Engineer: The site on this Pseudomonas AprI/Inh family metalloprotease inhibitor mixes small hydrophobic patches with glutamines and charges of both signs. How does a nanobody cover the greasy parts while satisfying their polar neighbors?

The target sequence: MTPQTLSCRAAAWLLATLMMFYGAITMASSLLLADPSELVGHWQLQQAAQPGNSCALDLLQNAALGDGAECLSKWIGEAAVGWFPEPDGIAITGREGSRVIFFSRQKEGLYEARLKTDELIVLQRAR

The starting nanobody, numbered sequentially along the chain: QVQLQESGGGLVQAGGSLRLSCAASGRTDSIYTMGWFRQAPGKEREFVTAIITSVDFANYADSVKGRFTISRDNAKNTAYLQMNSLKPEDTAVYYCAGMEGFGGEAESEYDYWGQGTQVTVSS

Computed backbone of the complex, before any changes:
């Protein structure tokens, strides 16, 4: 889409409408973006090759990781401190706020990621 | 509701091979993990192997690694257990199991069970 050349009032309406339209279309057209409130709660992490090697992982309302953050940090080899929903997944963030690992949605309540070692880990709602 | 049906059991000599099948019917799109357990006479049922809907990943009990291979045909909703280099200690009733989430090695984690098929390995 080319830059807008409309009048100030029309440009303001078009920009507001366009931003709402682009936001809605982008989110609705190809990817699922979960509301944070739908993801908050108690989860379980498991290393798929060694399912007994598991941790709790709490996703807190303030976008922080609770119980289990230190366990996940050990598995990925860097600090895991926060989280936020991304299209079709959950991003885990480090101390600098960048993504350190991404959990891809497989179905409601069940996500997968790969460690740097290519080991599969599973994040699912705690039973 | 999901129903599981095993087939392919039988009598085989040590060193031989056997292929088990587990056909799933019903709400099969809800299953994320399918696996095999076995129970020898006088023993508790034990984990053998499991595969998740991502067909590139499977777990194996140490006692069967390198000899058994699990696979899945998603179009047929069927899991297969290829058993090679069979030993008398592999003699057991083999059960197919399934669940909607990721399942580990504990049988209590699995929601759906077949009726079992006998495998007998003679020396």

Analyst: Every structure and binding outcome here comes from computation rather than experiment. The binder's CDR1 meets target K107, L110 and E112, CDR2 lies against target A48, A49 and L120, and CDR3 reaches target Q46, P51, V122, Q124 and R127. Each mutant is compared with the template, the best design so far.

Engineer: Take F to I at position 57 and F to L at 102. F57 touches target A48, A49 and L120; F102 touches target Q46, A48, P51 and V122, with a backbone hydrogen bond to Q124.

Analyst: Predicted affinity increases, and this becomes the template. Both smaller side chains keep those contacts. Binder I52 gains target A48, while binder N59 loses its hydrogen bond to that alanine's backbone. Aliphatic groups may fit more snugly, though neither swap is isolated.

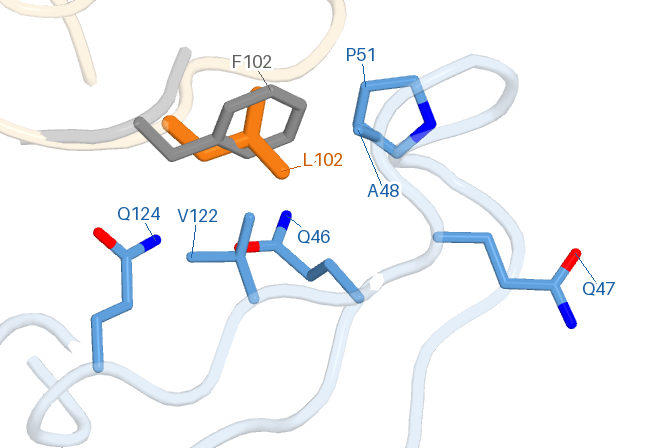
F to L at position 102 near target Q46, A48, P51 and V122, with the old side chain gray, the new orange and target residues blue. Only one of the repeated predictions is pictured each time, with dashes for its possible hydrogen bonds; the text counts only contacts that most of the models share.

Engineer: What about G to L at 101 and G to T at 104? The first glycine grazes target L110 and Q124, the second target P51.

Analyst: The prediction hardly moves, so the template stays. Both new side chains pack against those same residues, but extra contact need not bring a net gain.

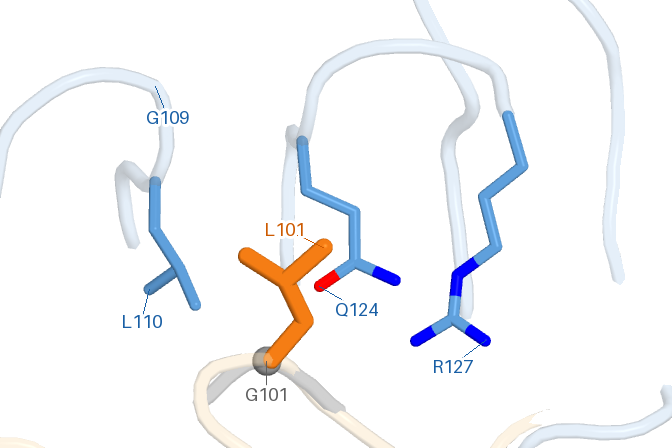
G to L at position 101, beside target L110 and Q124.

Engineer: And G to T at 104 with S to R at 54, where serine just brushes target E112?

Analyst: Predicted affinity is essentially unchanged, and neither is kept. R54 forms a salt bridge with target E112 and T104 rests on target P51, while binder L102 loses target A48. The cost of shedding water may offset the charge pairing.

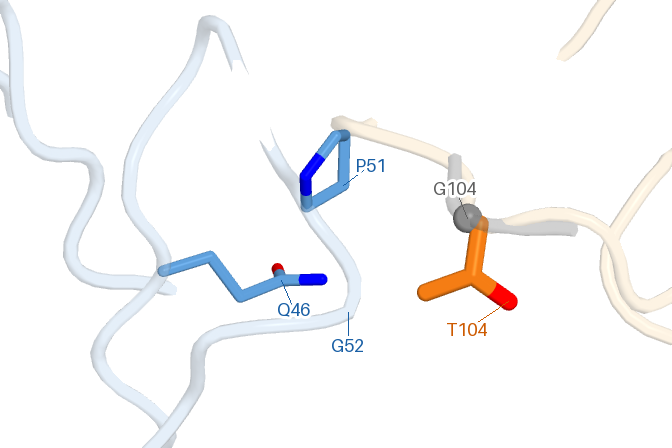
G to T at position 104, beside target Q46 and P51.

Engineer: Consider N to L at 59 and S to D at 108. N59 lies against target P51; S108 has no lasting contact.

Analyst: This is a poorer predicted binder. L59 adds target A49, and D108 stays unengaged. The contacts do not explain the decline.

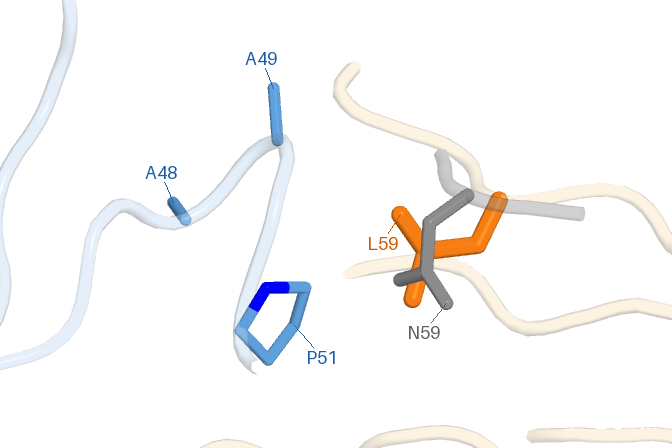
N to L at position 59, near target A48, A49 and P51.

Engineer: Suppose we combine S to R at 54, D to G at 56 and G to L at 101. D56 has no steady partner, and the others only skim target E112, L110 and Q124.

Analyst: The mutant comes out ahead in the prediction, and all three enter the template. R54 pairs with target E112, L101 covers target L110, G56 makes no steady contact, and binder L102 loses target A48. R54 and L101 each appeared without benefit alongside T104, so small gains may add up, or replacing the aspartate may matter.

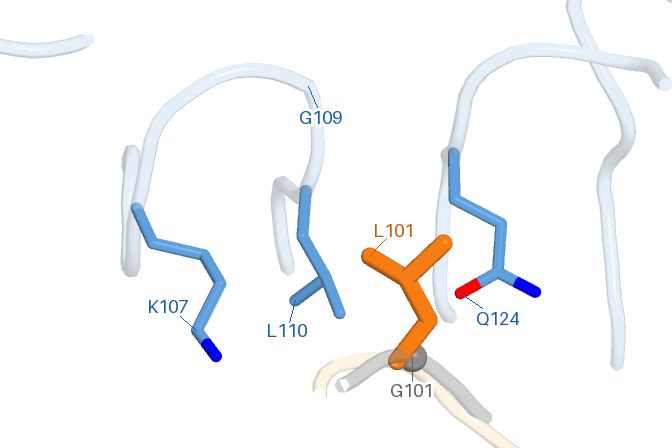
G to L at position 101, near target K107, L110 and Q124.

Engineer: How about Y to S at 32, I to W at 52 and L to H at 102? Y32 packs against target L110 and E112 and hydrogen-bonds to the glutamate. I52 touches target A48, and L102 touches target Q46, P51 and V122.

Analyst: Predicted affinity decreases sharply, and no reliable binding arrangement emerges. Lost tyrosine contacts, tryptophan bulk or histidine polarity could each contribute.

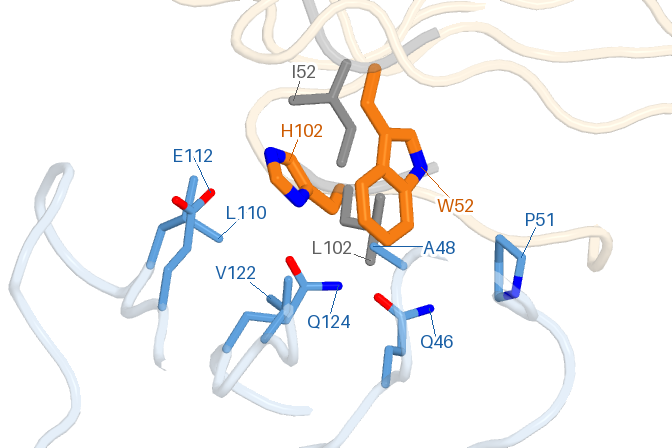
L to H at position 102 and I to W at 52, with target A48, P51 and V122.

Engineer: Now N to L at 59 with L to Y at 102, both of which touch target P51?

Analyst: The pair is expected to hurt. L59 again adds target A49. Y102 turns toward target L110, L120 and E112, hydrogen-bonding to the glutamate, while binder Y32 loses E112 and binder S30 loses its backbone bond to target K107. The tyrosines may compete, but L59 also appeared in an earlier setback.

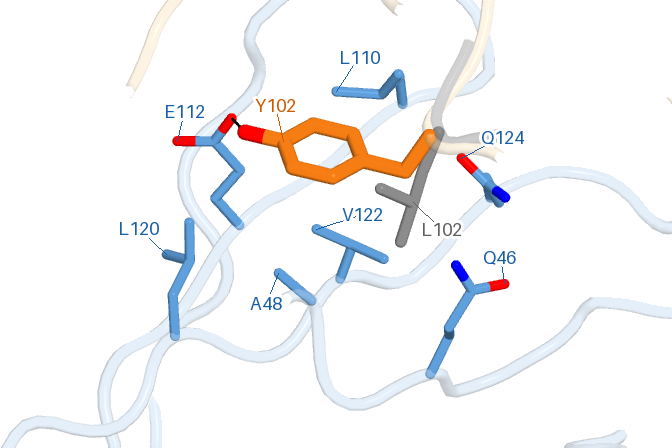
L to Y at position 102, among target L110, E112, L120 and V122.

Engineer: Try M to A at 99 and L to F at 101. M99 has no stable contact; L101 rests on target L110.

Analyst: These swaps are predicted to stabilize the complex, and both join the template. F101 spreads across target K107, G109, L110 and Q124, while A99 stays unengaged. The broad ring plausibly covers this surface better, although alanine might help indirectly.

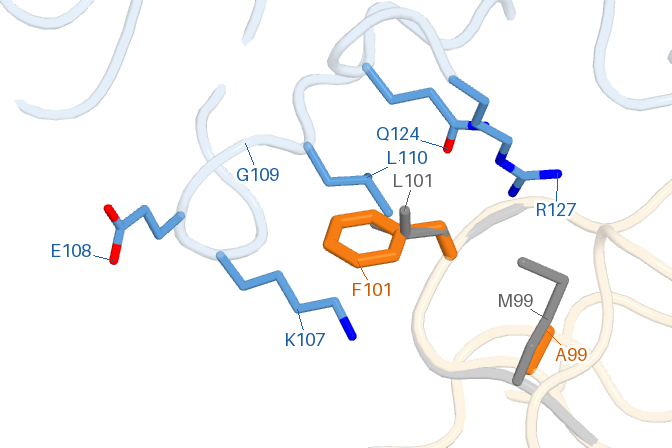
L to F at position 101 and M to A at 99, with target K107, G109, L110 and Q124.

Engineer: What of S to L at 30 and G to N at 103? The backbone of S30 bonds to target K107, and G103 grazes target P51.

Analyst: That mutant falls behind in the prediction. L30 keeps the backbone bond. N103 hydrogen-bonds to target R127, but binder E109 stops packing there. Perhaps the loop needs glycine's flexibility, or leucine is poorly placed.

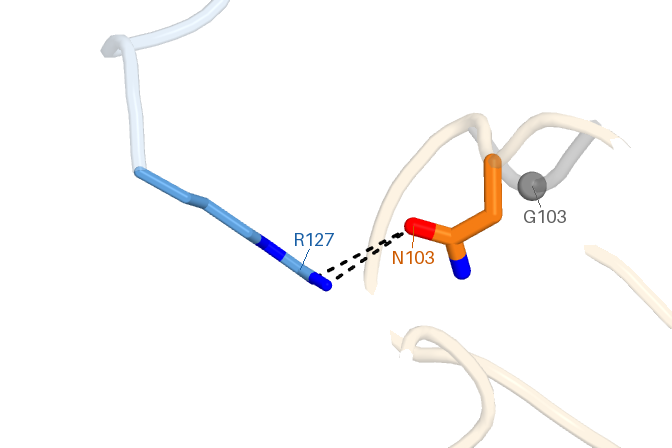
G to N at position 103, beside target R127.

Engineer: And I to W at 52, next to target A48, with G to T at 103, near target P51?

Analyst: It is a far poorer predicted binder. W52 hardly reaches target A48, and T103 finds no steady partner. Binder Y32 trades target E112 for K107, and binder I57 loses target L120. The added bulk may pry neighboring contacts apart.

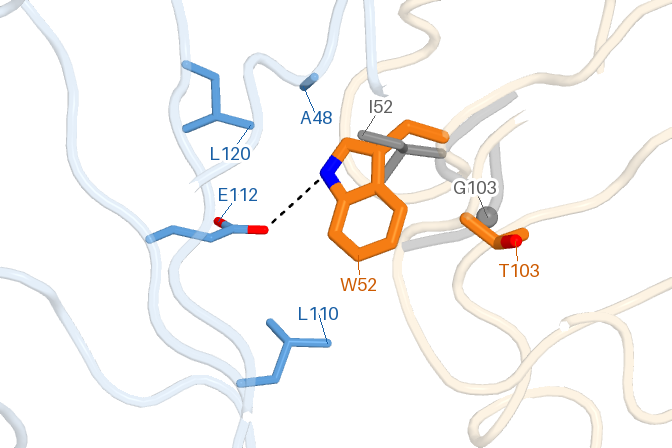
I to W at position 52 and G to T at 103, with target A48, E112 and L120.

Engineer: Take I to L at 57 and F to H at 101. I57 touches target A48, A49 and L120; F101 spans target K107, G109, L110 and Q124.

Analyst: Predicted affinity decreases steeply. L57 keeps its partners, but H101 retains only target L110. Binder I52 and E109 also lose their packing. The smaller, more polar ring is the likelier cause, though it is not isolated.

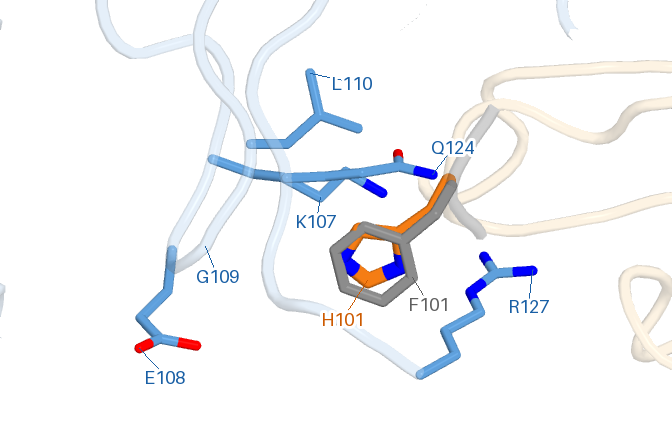
F to H at position 101, near target K107, L110 and Q124.

Engineer: What happens with R to K at 54, I to F at 57 and L to S at 102? The originals meet target E112, the A48 patch and the V122 patch, respectively.

Analyst: They are predicted to destabilize the complex severely, leaving no trustworthy pose. Lysine keeps the charge and F57 was present at the start, so suspicion falls on serine's lack of hydrophobic surface.

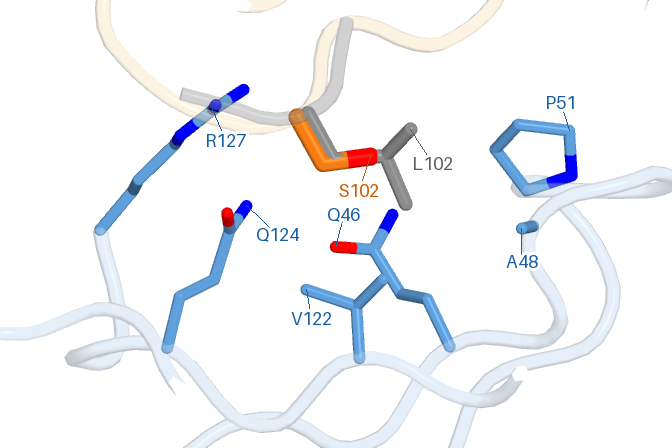
L to S at position 102, overlaid on the template's pose near target Q46, P51 and V122.

Engineer: Consider L to Y at 102, beside target Q46, P51 and V122, with E to F at 105, which has no lasting contact.

Analyst: The two designs come out level in the prediction, so the template stands. Y102 keeps target Q46 and V122 and hydrogen-bonds to the A48 backbone, while F105 covers target P51. Binder I52 loses target A48, and binder F101 loses target Q124. Tyrosine seems tolerable in this setting, with gains and losses balancing.

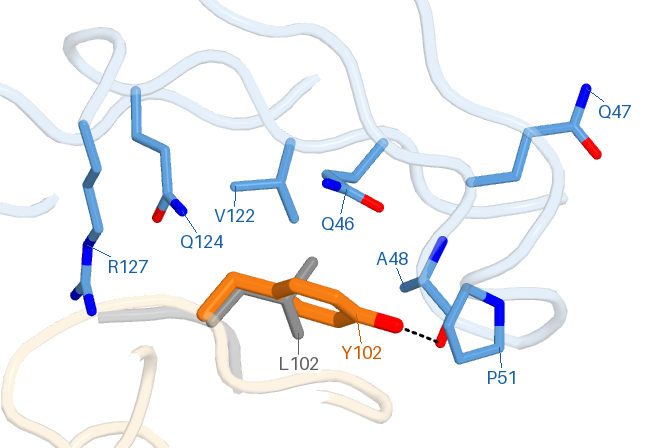
L to Y at position 102, near target Q46, A48 and V122.

Engineer: How about Y to L at 32 and G to D at 103? Y32 holds target L110 and E112, and G103 skims target P51.

Analyst: This is expected to hurt badly. D103 forms a salt bridge with target R127, but L32 keeps only target L110 and the pose shifts. Binder S30, I52 and I57 lose contacts, and binder R27 approaches the like-charged target K107. One new ion pair apparently cannot repay that disruption.

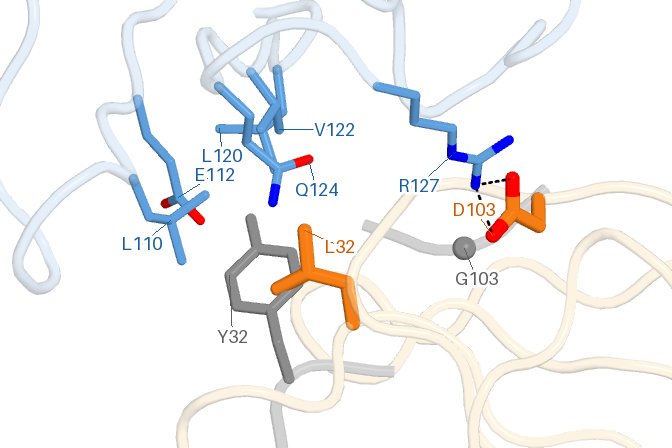
Y to L at position 32 and G to D at 103, with target L110, E112 and R127.

Engineer: And Y to K at 32 with F to H at 101, where both rings touch target L110?

Analyst: The mutant lands far behind in the prediction, with no dependable pose. Lysine could in principle pair with target E112, but changing both rings probably strips too much packing from the leucine.

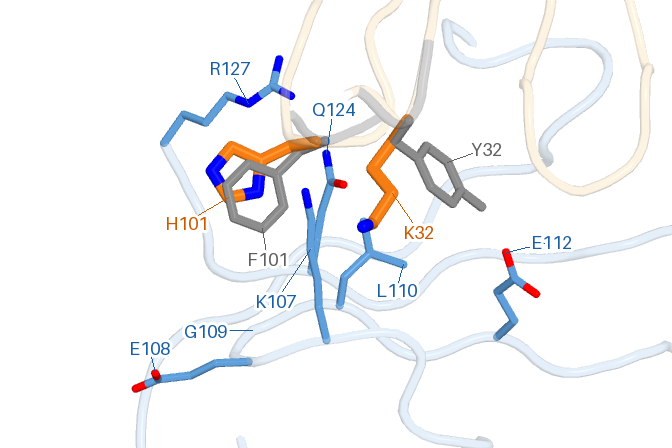
F to H at position 101 and Y to K at 32, overlaid on the template's pose near target L110 and E112.

Engineer: Take A to R at 99, F to S at 101 and L to Y at 102. A99 is unengaged, F101 covers the target's L110 patch, and L102 its V122 patch.

Analyst: Predicted affinity decreases greatly. R99 presses against target R127, positive beside positive, although binder D111 gains a salt bridge there. S101 offers only a hydrogen bond to target Q124. Y102 again takes target E112 from binder Y32. Repulsion and lost packing probably compound each other.

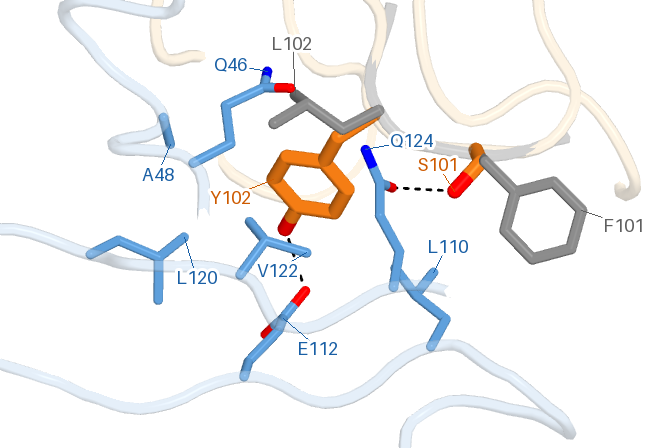
L to Y at position 102 and F to S at 101, with target L110, E112 and Q124.

Engineer: Which design is best overall?

Analyst: The template carrying R54, G56, I57, A99, F101 and L102. It is a far better predicted binder than the start, with a confidently modelled interface.

Its sequence: QVQLQESGGGLVQAGGSLRLSCAASGRTDSIYTMGWFRQAPGKEREFVTAIITRVGIANYADSVKGRFTISRDNAKNTAYLQMNSLKPEDTAVYYCAGAEFLGGEAESEYDYWGQGTQVTVSS

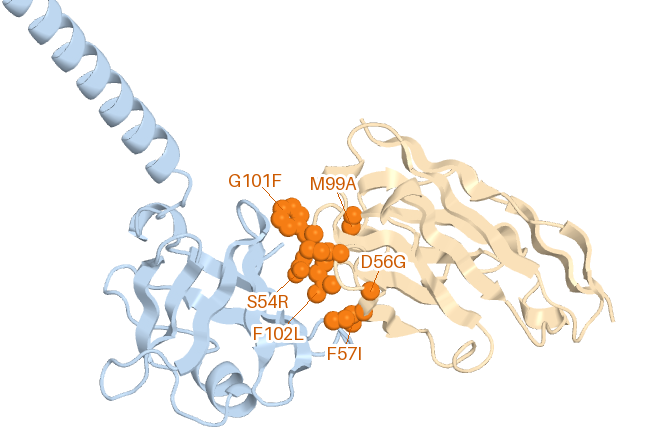
The final complex, with target pale blue, binder pale orange and side chains that differ from the start as orange spheres.

Engineer: So what does this target want?

Analyst: The predictions favor aromatic binder residues around target L110: F101 for broad coverage, and Y32, which also hydrogen-bonds to target E112. Binder R54 adds a complementary charge there. They favor aliphatic I52 and I57 against the target's A48 patch, and L102 over target P51 and V122. Backbone bonds from binder S30 and E100 to target K107, and from L102 to target Q124, complete the interface.

They disfavor mutants with polar replacements at binder 101, serine or histidine at 102, tryptophan at 52, leucine at 59, or a positive charge facing target R127, as well as those losing Y32 or G103. Because swaps always come in groups, each preference remains an inference.